The starting design is a 71-residue helical minibinder with no reliably predicted position on its target, the restriction system protein Mrr-like N-terminal domain-containing protein from a Clostridium species.

Starting design: DARRARYRRLLRRATRIARRIARRIDPGVTPSTTERVIIAAARHHPELRALLREAVDLLGGESPFYYLFND

Target sequence: MTISSSDIKKIINAYMPRQKWVSITDIQSLVKTHYSLSKEDEMPHTNTRPNNYPLWKHRIQGVLSNLKANGVIQHDIENNEYFLI

Modelled complex:
Amino acid sequence: MTISSSDIKKIINAYMPRQKWVSITDIQSLVKTHYSLSKEDEMPHTNTRPNNYPLWKHRIQGVLSNLKANGVIQHDIENNEYFLI
Amino acid sequence: DARRARYRRLLRRATRIARRIARRIDPGVTPSTTERVIIAAARHHPELRALLREAVDLLGGESPFYYLFND
């Protein structure tokens, strides 16, 4: 069993501070605090760059990309930080 | 750190190219460093796309452009 995109969205909506810039590593820590990650979550997702990037981190990136496309979150590409509206 | 300094140089170069392209397409667009402007420009500019690829390779999973190349 691995963390889903829905699980990640719920955690971000419930616990990520709004109106504040939050780093990618702090978002990762937030998810880790509120979900018991499995061994399968820590296994590398194949065909990624880098190729040892864990599945749970890959899924966080996908969720953030979706929220950004929907206008719910903003991204600072210089500092790799996110701003939840 | 040397990798982050190199990333910032790549980002500045990518931003300059993207702004030039955006102004030619829509002269009313104000200069911007937003990811949307850079990604839109990169769709039709292979050299800009290659520059962003280099930026991803430099920072790995912490790269702001990670998802552009790993979806």
């Amino acid at each position: 069993m691995t963390i889903s995109s829905s699980d990640i969205k719920k955690i971000i909506n419930a616990y990520m501070p709004r109106q504040k810039w939050v780093s990618i590593t702090d978002i990762q820590s937030l998810v880790k605090t509120h979900y018991s990650l499995s061994k399968e979550d820590e296994m590398p997702h194949t065909n990624t760059r880098p190729n040892n990037y864990p599945l749970w981190k890959h899924r966080i990136q996908g969720v953030l990309s979706n929220l950004k496309a929907n206008g719910v979150i903003q991204h600072d590409i210089e500092n790799n930080e996110y701003f939840l509206i | 750190d040397a990798r982050r300094a190199r990333y910032r140089r790549l980002l500045r170069r990518a931003t300059r190219i993207a702004r030039r392209i955006a102004r030619r397409i829509d002269p009313g667009v104000t200069p911007s460093t937003t990811e949307r402007v850079i990604i839109a420009a990169a769709r039709h500019h292979p050299e800009l796309r290659a520059l962003l690829r280099e930026a991803v390779d430099l920072l790995g999973g912490e790269s702001p452009f990670y998802y552009l190349f790993n979806d």

All structures and binding effects here are computed predictions, not measurements. Each variant is compared with the parent sequence, the best design so far. Residues belong to the binder unless marked as the target's.

Problem: With E35Y+E62Y+P64Y, is the binder predicted to become less sticky toward the target?

Solution: Yes, less sticky, so the parent sequence stays. Tyrosines replace a helix 2 glutamate and two loop residues. Neither design settles into a clear position, so contacts cannot explain the decline.

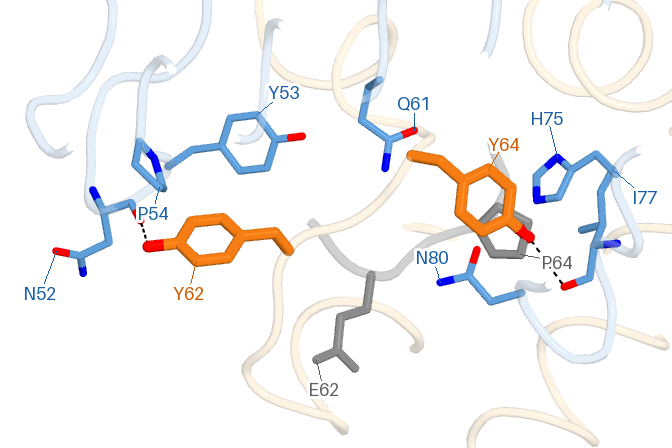
E62Y+P64Y near target Y53, Q61, H75 and I77, with old side chains gray, new ones orange and target residues blue. Here and below, any dashes link polar atoms that lie close in one sampled model; the text counts only contacts that most of the models share.

Problem: True or false: T34I+R53K+E62D is predicted to favor binding.

Solution: True, by a wide margin, and this becomes the parent sequence. The binder now docks convincingly. Loop residue D62 rests against target I24 and hydrogen-bonds to target Q28 and Y53, while its backbone bonds to target Q61 and N80. K53 in helix 3 meets target R49, and I34 in helix 2 makes no lasting contact. The shorter acid plausibly fits this polar site better, though no mutation is tested alone.

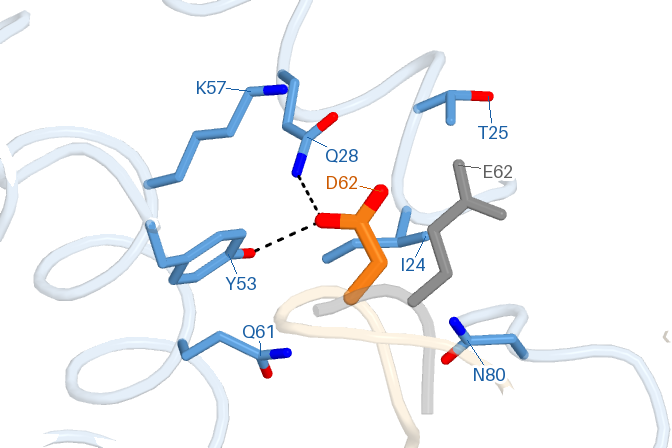
E62D with target I24, Q28, Y53, Q61 and N80.

Problem: Say what E35D+D62G+P64L does to the modelled interaction.

Solution: It loosens it greatly, and the variant is dropped. The mutations shorten the acid that pairs with target K68, remove D62's hydrogen-bonding side chain and replace the proline lying against target H75, I77 and N80. No dependable placement remains, and any of the three could be responsible.

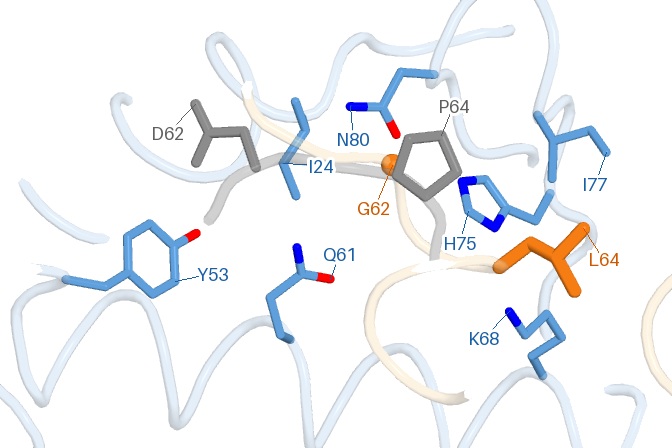
D62G+P64L laid onto the parent's pose, near target I24, Y53, H75 and I77.

Problem: Is the L11F+E35P variant expected to be less sticky?

Solution: Yes, and it is set aside. In helix 1, F11 covers target I77 and E78 as leucine does. P35 still touches target I77 but lacks glutamate's salt bridge to target K68 and hydrogen bond to target H75. Those losses may explain the result, and proline can also distort a helix.

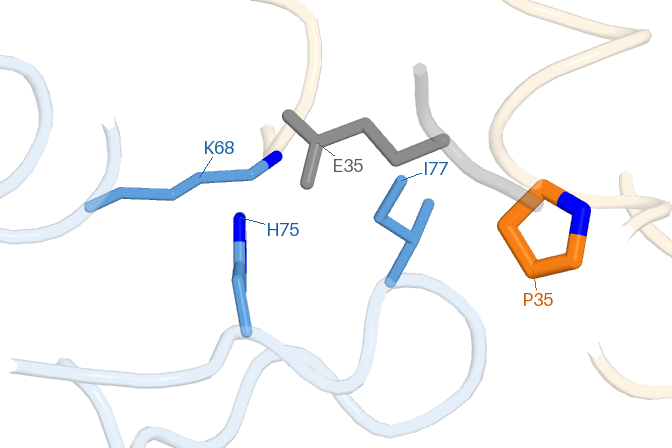
E35P with target K68, H75 and I77.

Problem: True or false: K53Y+G61K+D62E is expected to favor binding.

Solution: False; predicted binding falls sharply, and the parent sequence stays. The variant has no clear docking position. In the parent, G61's backbone hydrogen-bonds to target Y53 and Q61, next to D62's bonds. Longer side chains may disrupt this loop, although changing K53 beside target R49 could also matter.

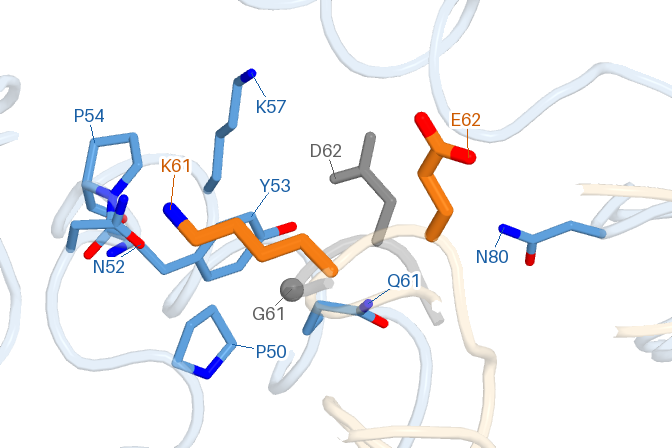
G61K+D62E laid onto the parent's pose, near target Y53, K57, Q61 and N80.

Problem: What does P31Q+K53E+Y66V do to the predicted interaction?

Solution: It loosens it severely and is discarded. The binder's placement becomes uncertain. In the parent, loop residue P31 has no regular partner, whereas Y66 in helix 4 lies against target Y53, H58 and Q61 and hydrogen-bonds to that histidine. Valine has neither ring nor hydroxyl, making it a plausible but unproven cause.

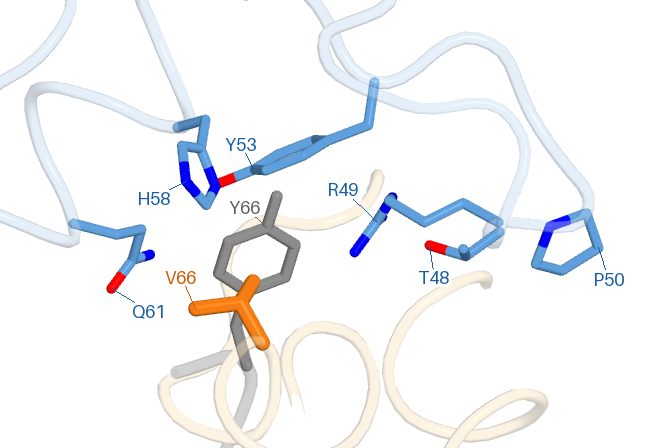
Y66V with target Y53, H58 and Q61.

Problem: Does I38L+D57S+N70P make the modelled binder less sticky?

Solution: No, about equally sticky, so the parent sequence stays. Either residue 38 only grazes target I77. S57 gives up helix 3's salt bridge to target R49, and P70 loses helix 4's hydrogen bond to that residue's backbone. New contacts, including a bond from Y67 to the backbone of target G62, may compensate.

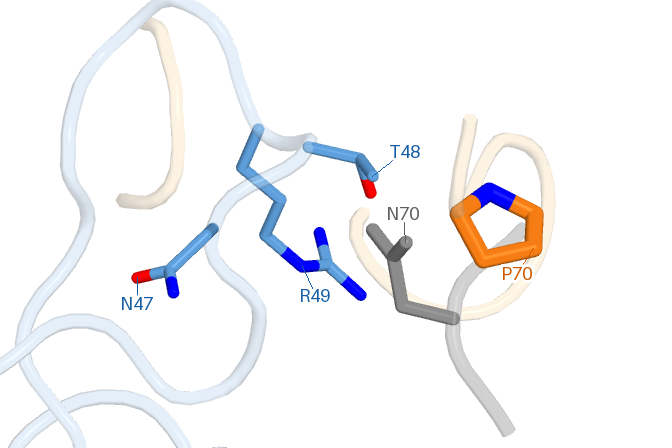
N70P with target N47, T48 and R49.

Problem: True or false: L11N+D62L would favor binding in the model.

Solution: False; it strongly disfavors predicted binding and is dropped. No convincing complex emerges. Leucine cannot supply D62's side-chain hydrogen bonds, and polar asparagine probably suits target I77 less well than L11 does.

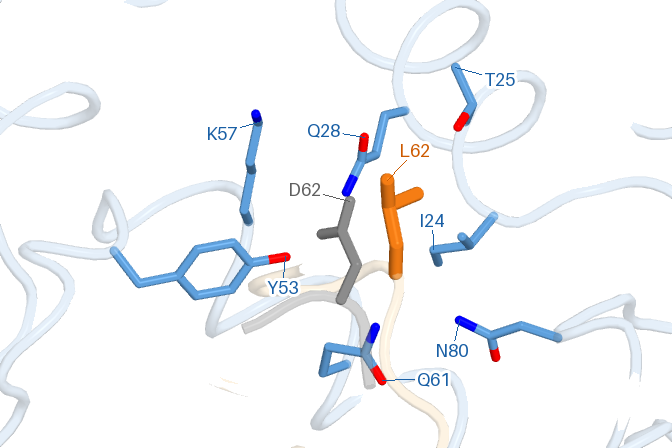
D62L with target I24, Q28 and Y53.

Problem: Say what Y66F does to the computed interaction.

Solution: It loosens it greatly, so tyrosine stays. Only the hydroxyl is removed, yet the binder loses its defined position. This suggests that the hydrogen bond to target H58 matters and that the ring alone is insufficient.

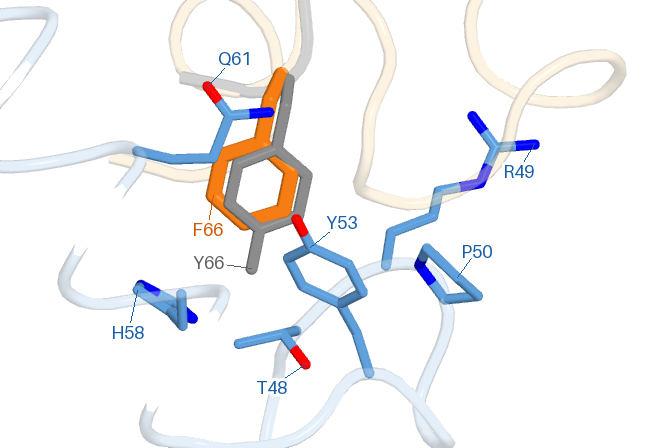
Y66F with target T48, Y53, H58 and Q61.

Problem: With G61S, is the binder predicted to be less sticky?

Solution: Yes, much less, so glycine stays. Docking becomes unreliable with even this small side chain. Glycine probably provides the room or backbone shape the loop needs to bond to target Y53 and Q61.

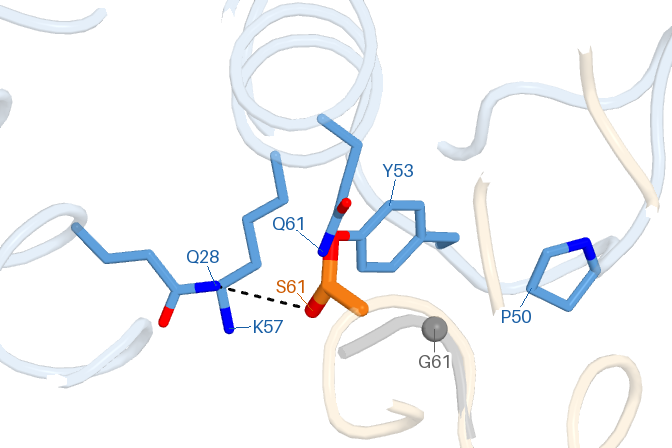
G61S with target Y53, K57 and Q61.

Problem: True or false: A55I is predicted to favor binding.

Solution: True, and it joins the parent sequence. Neither residue at this helix 3 position consistently touches the target, and some contacts elsewhere disappear, so contacts do not explain the gain. Isoleucine might improve the binder's internal packing.

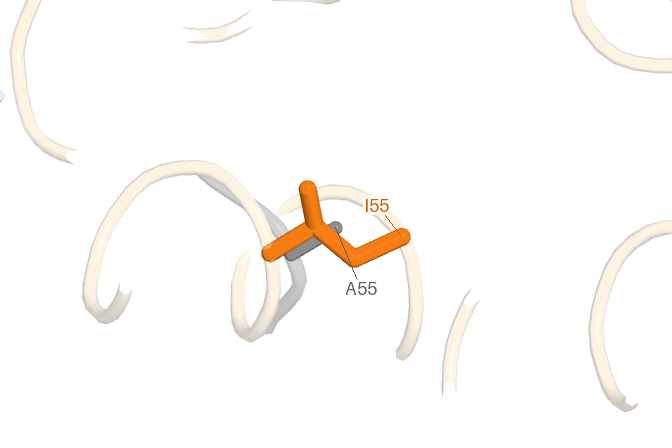
A55I, with no target residue close enough to draw.

Problem: What does R8I+Y67L do to the modelled interaction?

Solution: It tightens it, and both mutations carry forward. Position 8 in helix 1 trades a salt bridge to target E78 and a hydrogen bond to target N79 for packing against that glutamate. L67 in helix 4 keeps contact with target Q61 but leaves target G62 and S65. Meanwhile R4 gains a bond to the backbone of target E78, so the benefit may be indirect.

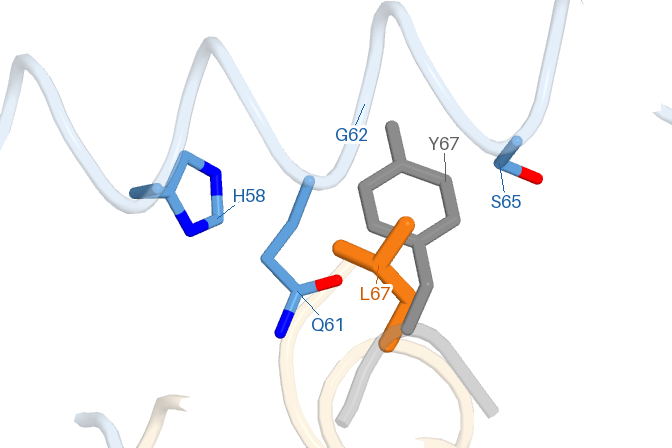
Y67L with target H58, Q61, G62 and S65.

Problem: Is K53E expected to make the binder less sticky?

Solution: No, about equally sticky, and lysine stays. Glutamate turns a like-charge encounter with target R49 into a salt bridge while keeping the packing. That looks helpful, but surrounding water may blunt both attraction and repulsion.

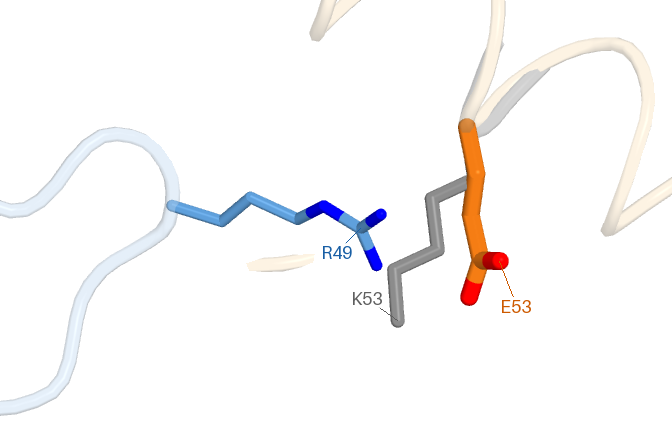
K53E with target R49.

Problem: True or false: S63K+L67D is expected to favor binding.

Solution: False; predicted binding is far weaker, and the variant is discarded. It cannot be placed reliably. In the parent, L67 and the backbone of loop residue S63 both engage target Q61, so new charges may be poorly accommodated there.

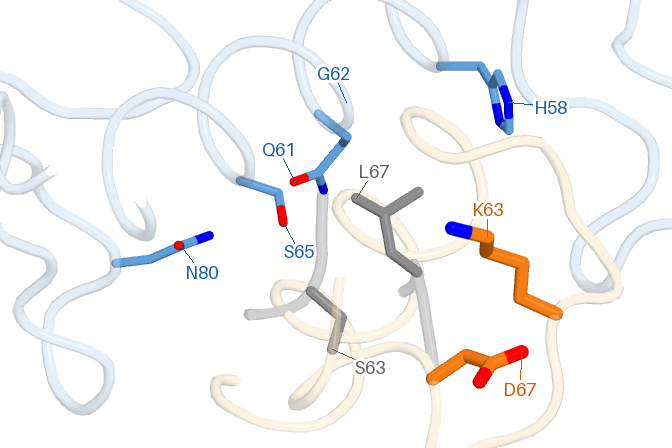
S63K+L67D laid onto the parent's pose, near target H58, Q61, S65 and N80.

Problem: Say what L51I+L68A does to the predicted interaction.

Solution: It tightens it, giving a new parent sequence. These positions, in helices 3 and 4, have no persistent target contact before or after. However, Y66 gains packing and a hydrogen bond with target T48, and F69 reaches target R49, suggesting that helix 4 seats better.

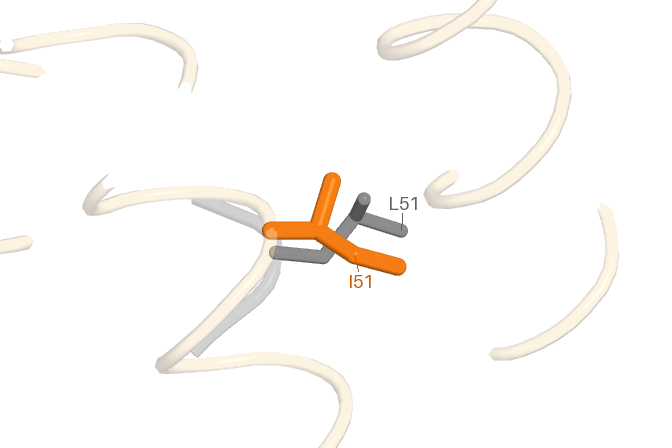
L51I, with no target residue close enough to draw.

Problem: Does D62G+L67K leave the modelled binder less sticky?

Solution: Yes, far less, and it is dropped. The binder shifts on the target. Its G62 retains the backbone bond to target N80 but loses aspartate's contacts with target I24, Q28 and Y53. K67 leaves target Q61 and merely brushes target S65. Either loss could contribute.

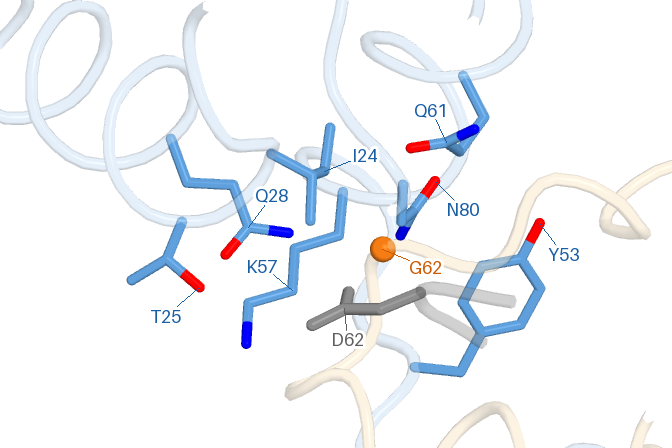
D62G with target I24, Q28, Y53 and N80.

Problem: True or false: E35A+K53Q is predicted to favor binding.

Solution: False; it is predicted to disfavor binding, so the parent sequence stays. Q53 replaces the like-charge encounter with a hydrogen bond to target R49. A35 keeps only target I77, and losing the bonds to target K68 and H75 probably outweighs any gain.

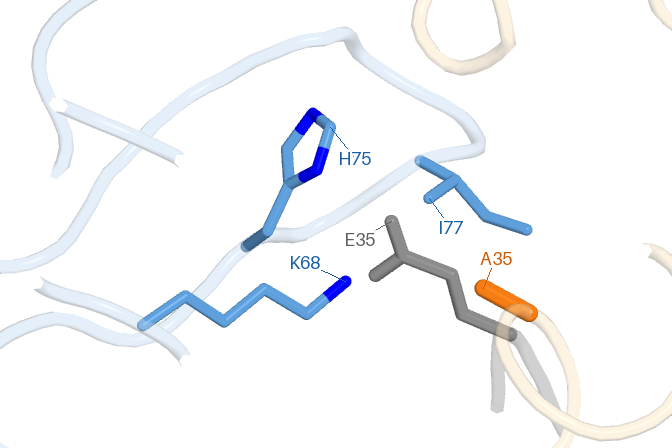
E35A with target K68, H75 and I77.

The best design overall carries R8I+T34I+L51I+R53K+A55I+E62D+Y67L+L68A. It has a well-defined modelled interface and is predicted to bind far better than the start.

Final sequence: DARRARYIRLLRRATRIARRIARRIDPGVTPSTIERVIIAAARHHPELRAILKEIVDLLGGDSPFYLAFND

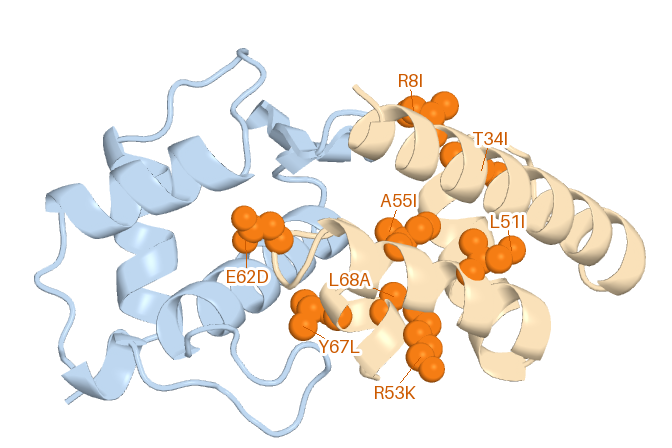
The final complex, with the target pale blue, the binder pale orange and side chains that differ from the start as orange spheres.

The predictions favor a closely fitted loop followed by a tyrosine. Single mutations give the clearest support to glycine at 61, whose backbone meets target Y53 and Q61, and tyrosine at 66, whose hydroxyl reaches target T48 and H58. Combined mutations point to a short acid at 62 for target Q28 and Y53, and glutamate at 35 for target K68 and H75.

Around this core, Y7, I8, L11 and P64 supply nonpolar surface for the patch at target I77 and E78, R4 pairs with that glutamate, and L67 rests on target Q61. Charge pairing with target R49 appears to matter little, while hydrophobic substitutions outside the contact surface can help. The predictions argue against adding a side chain at 61, removing the hydroxyl at 66, replacing D62 or E35, and, more tentatively, placing charges at 63 and 67.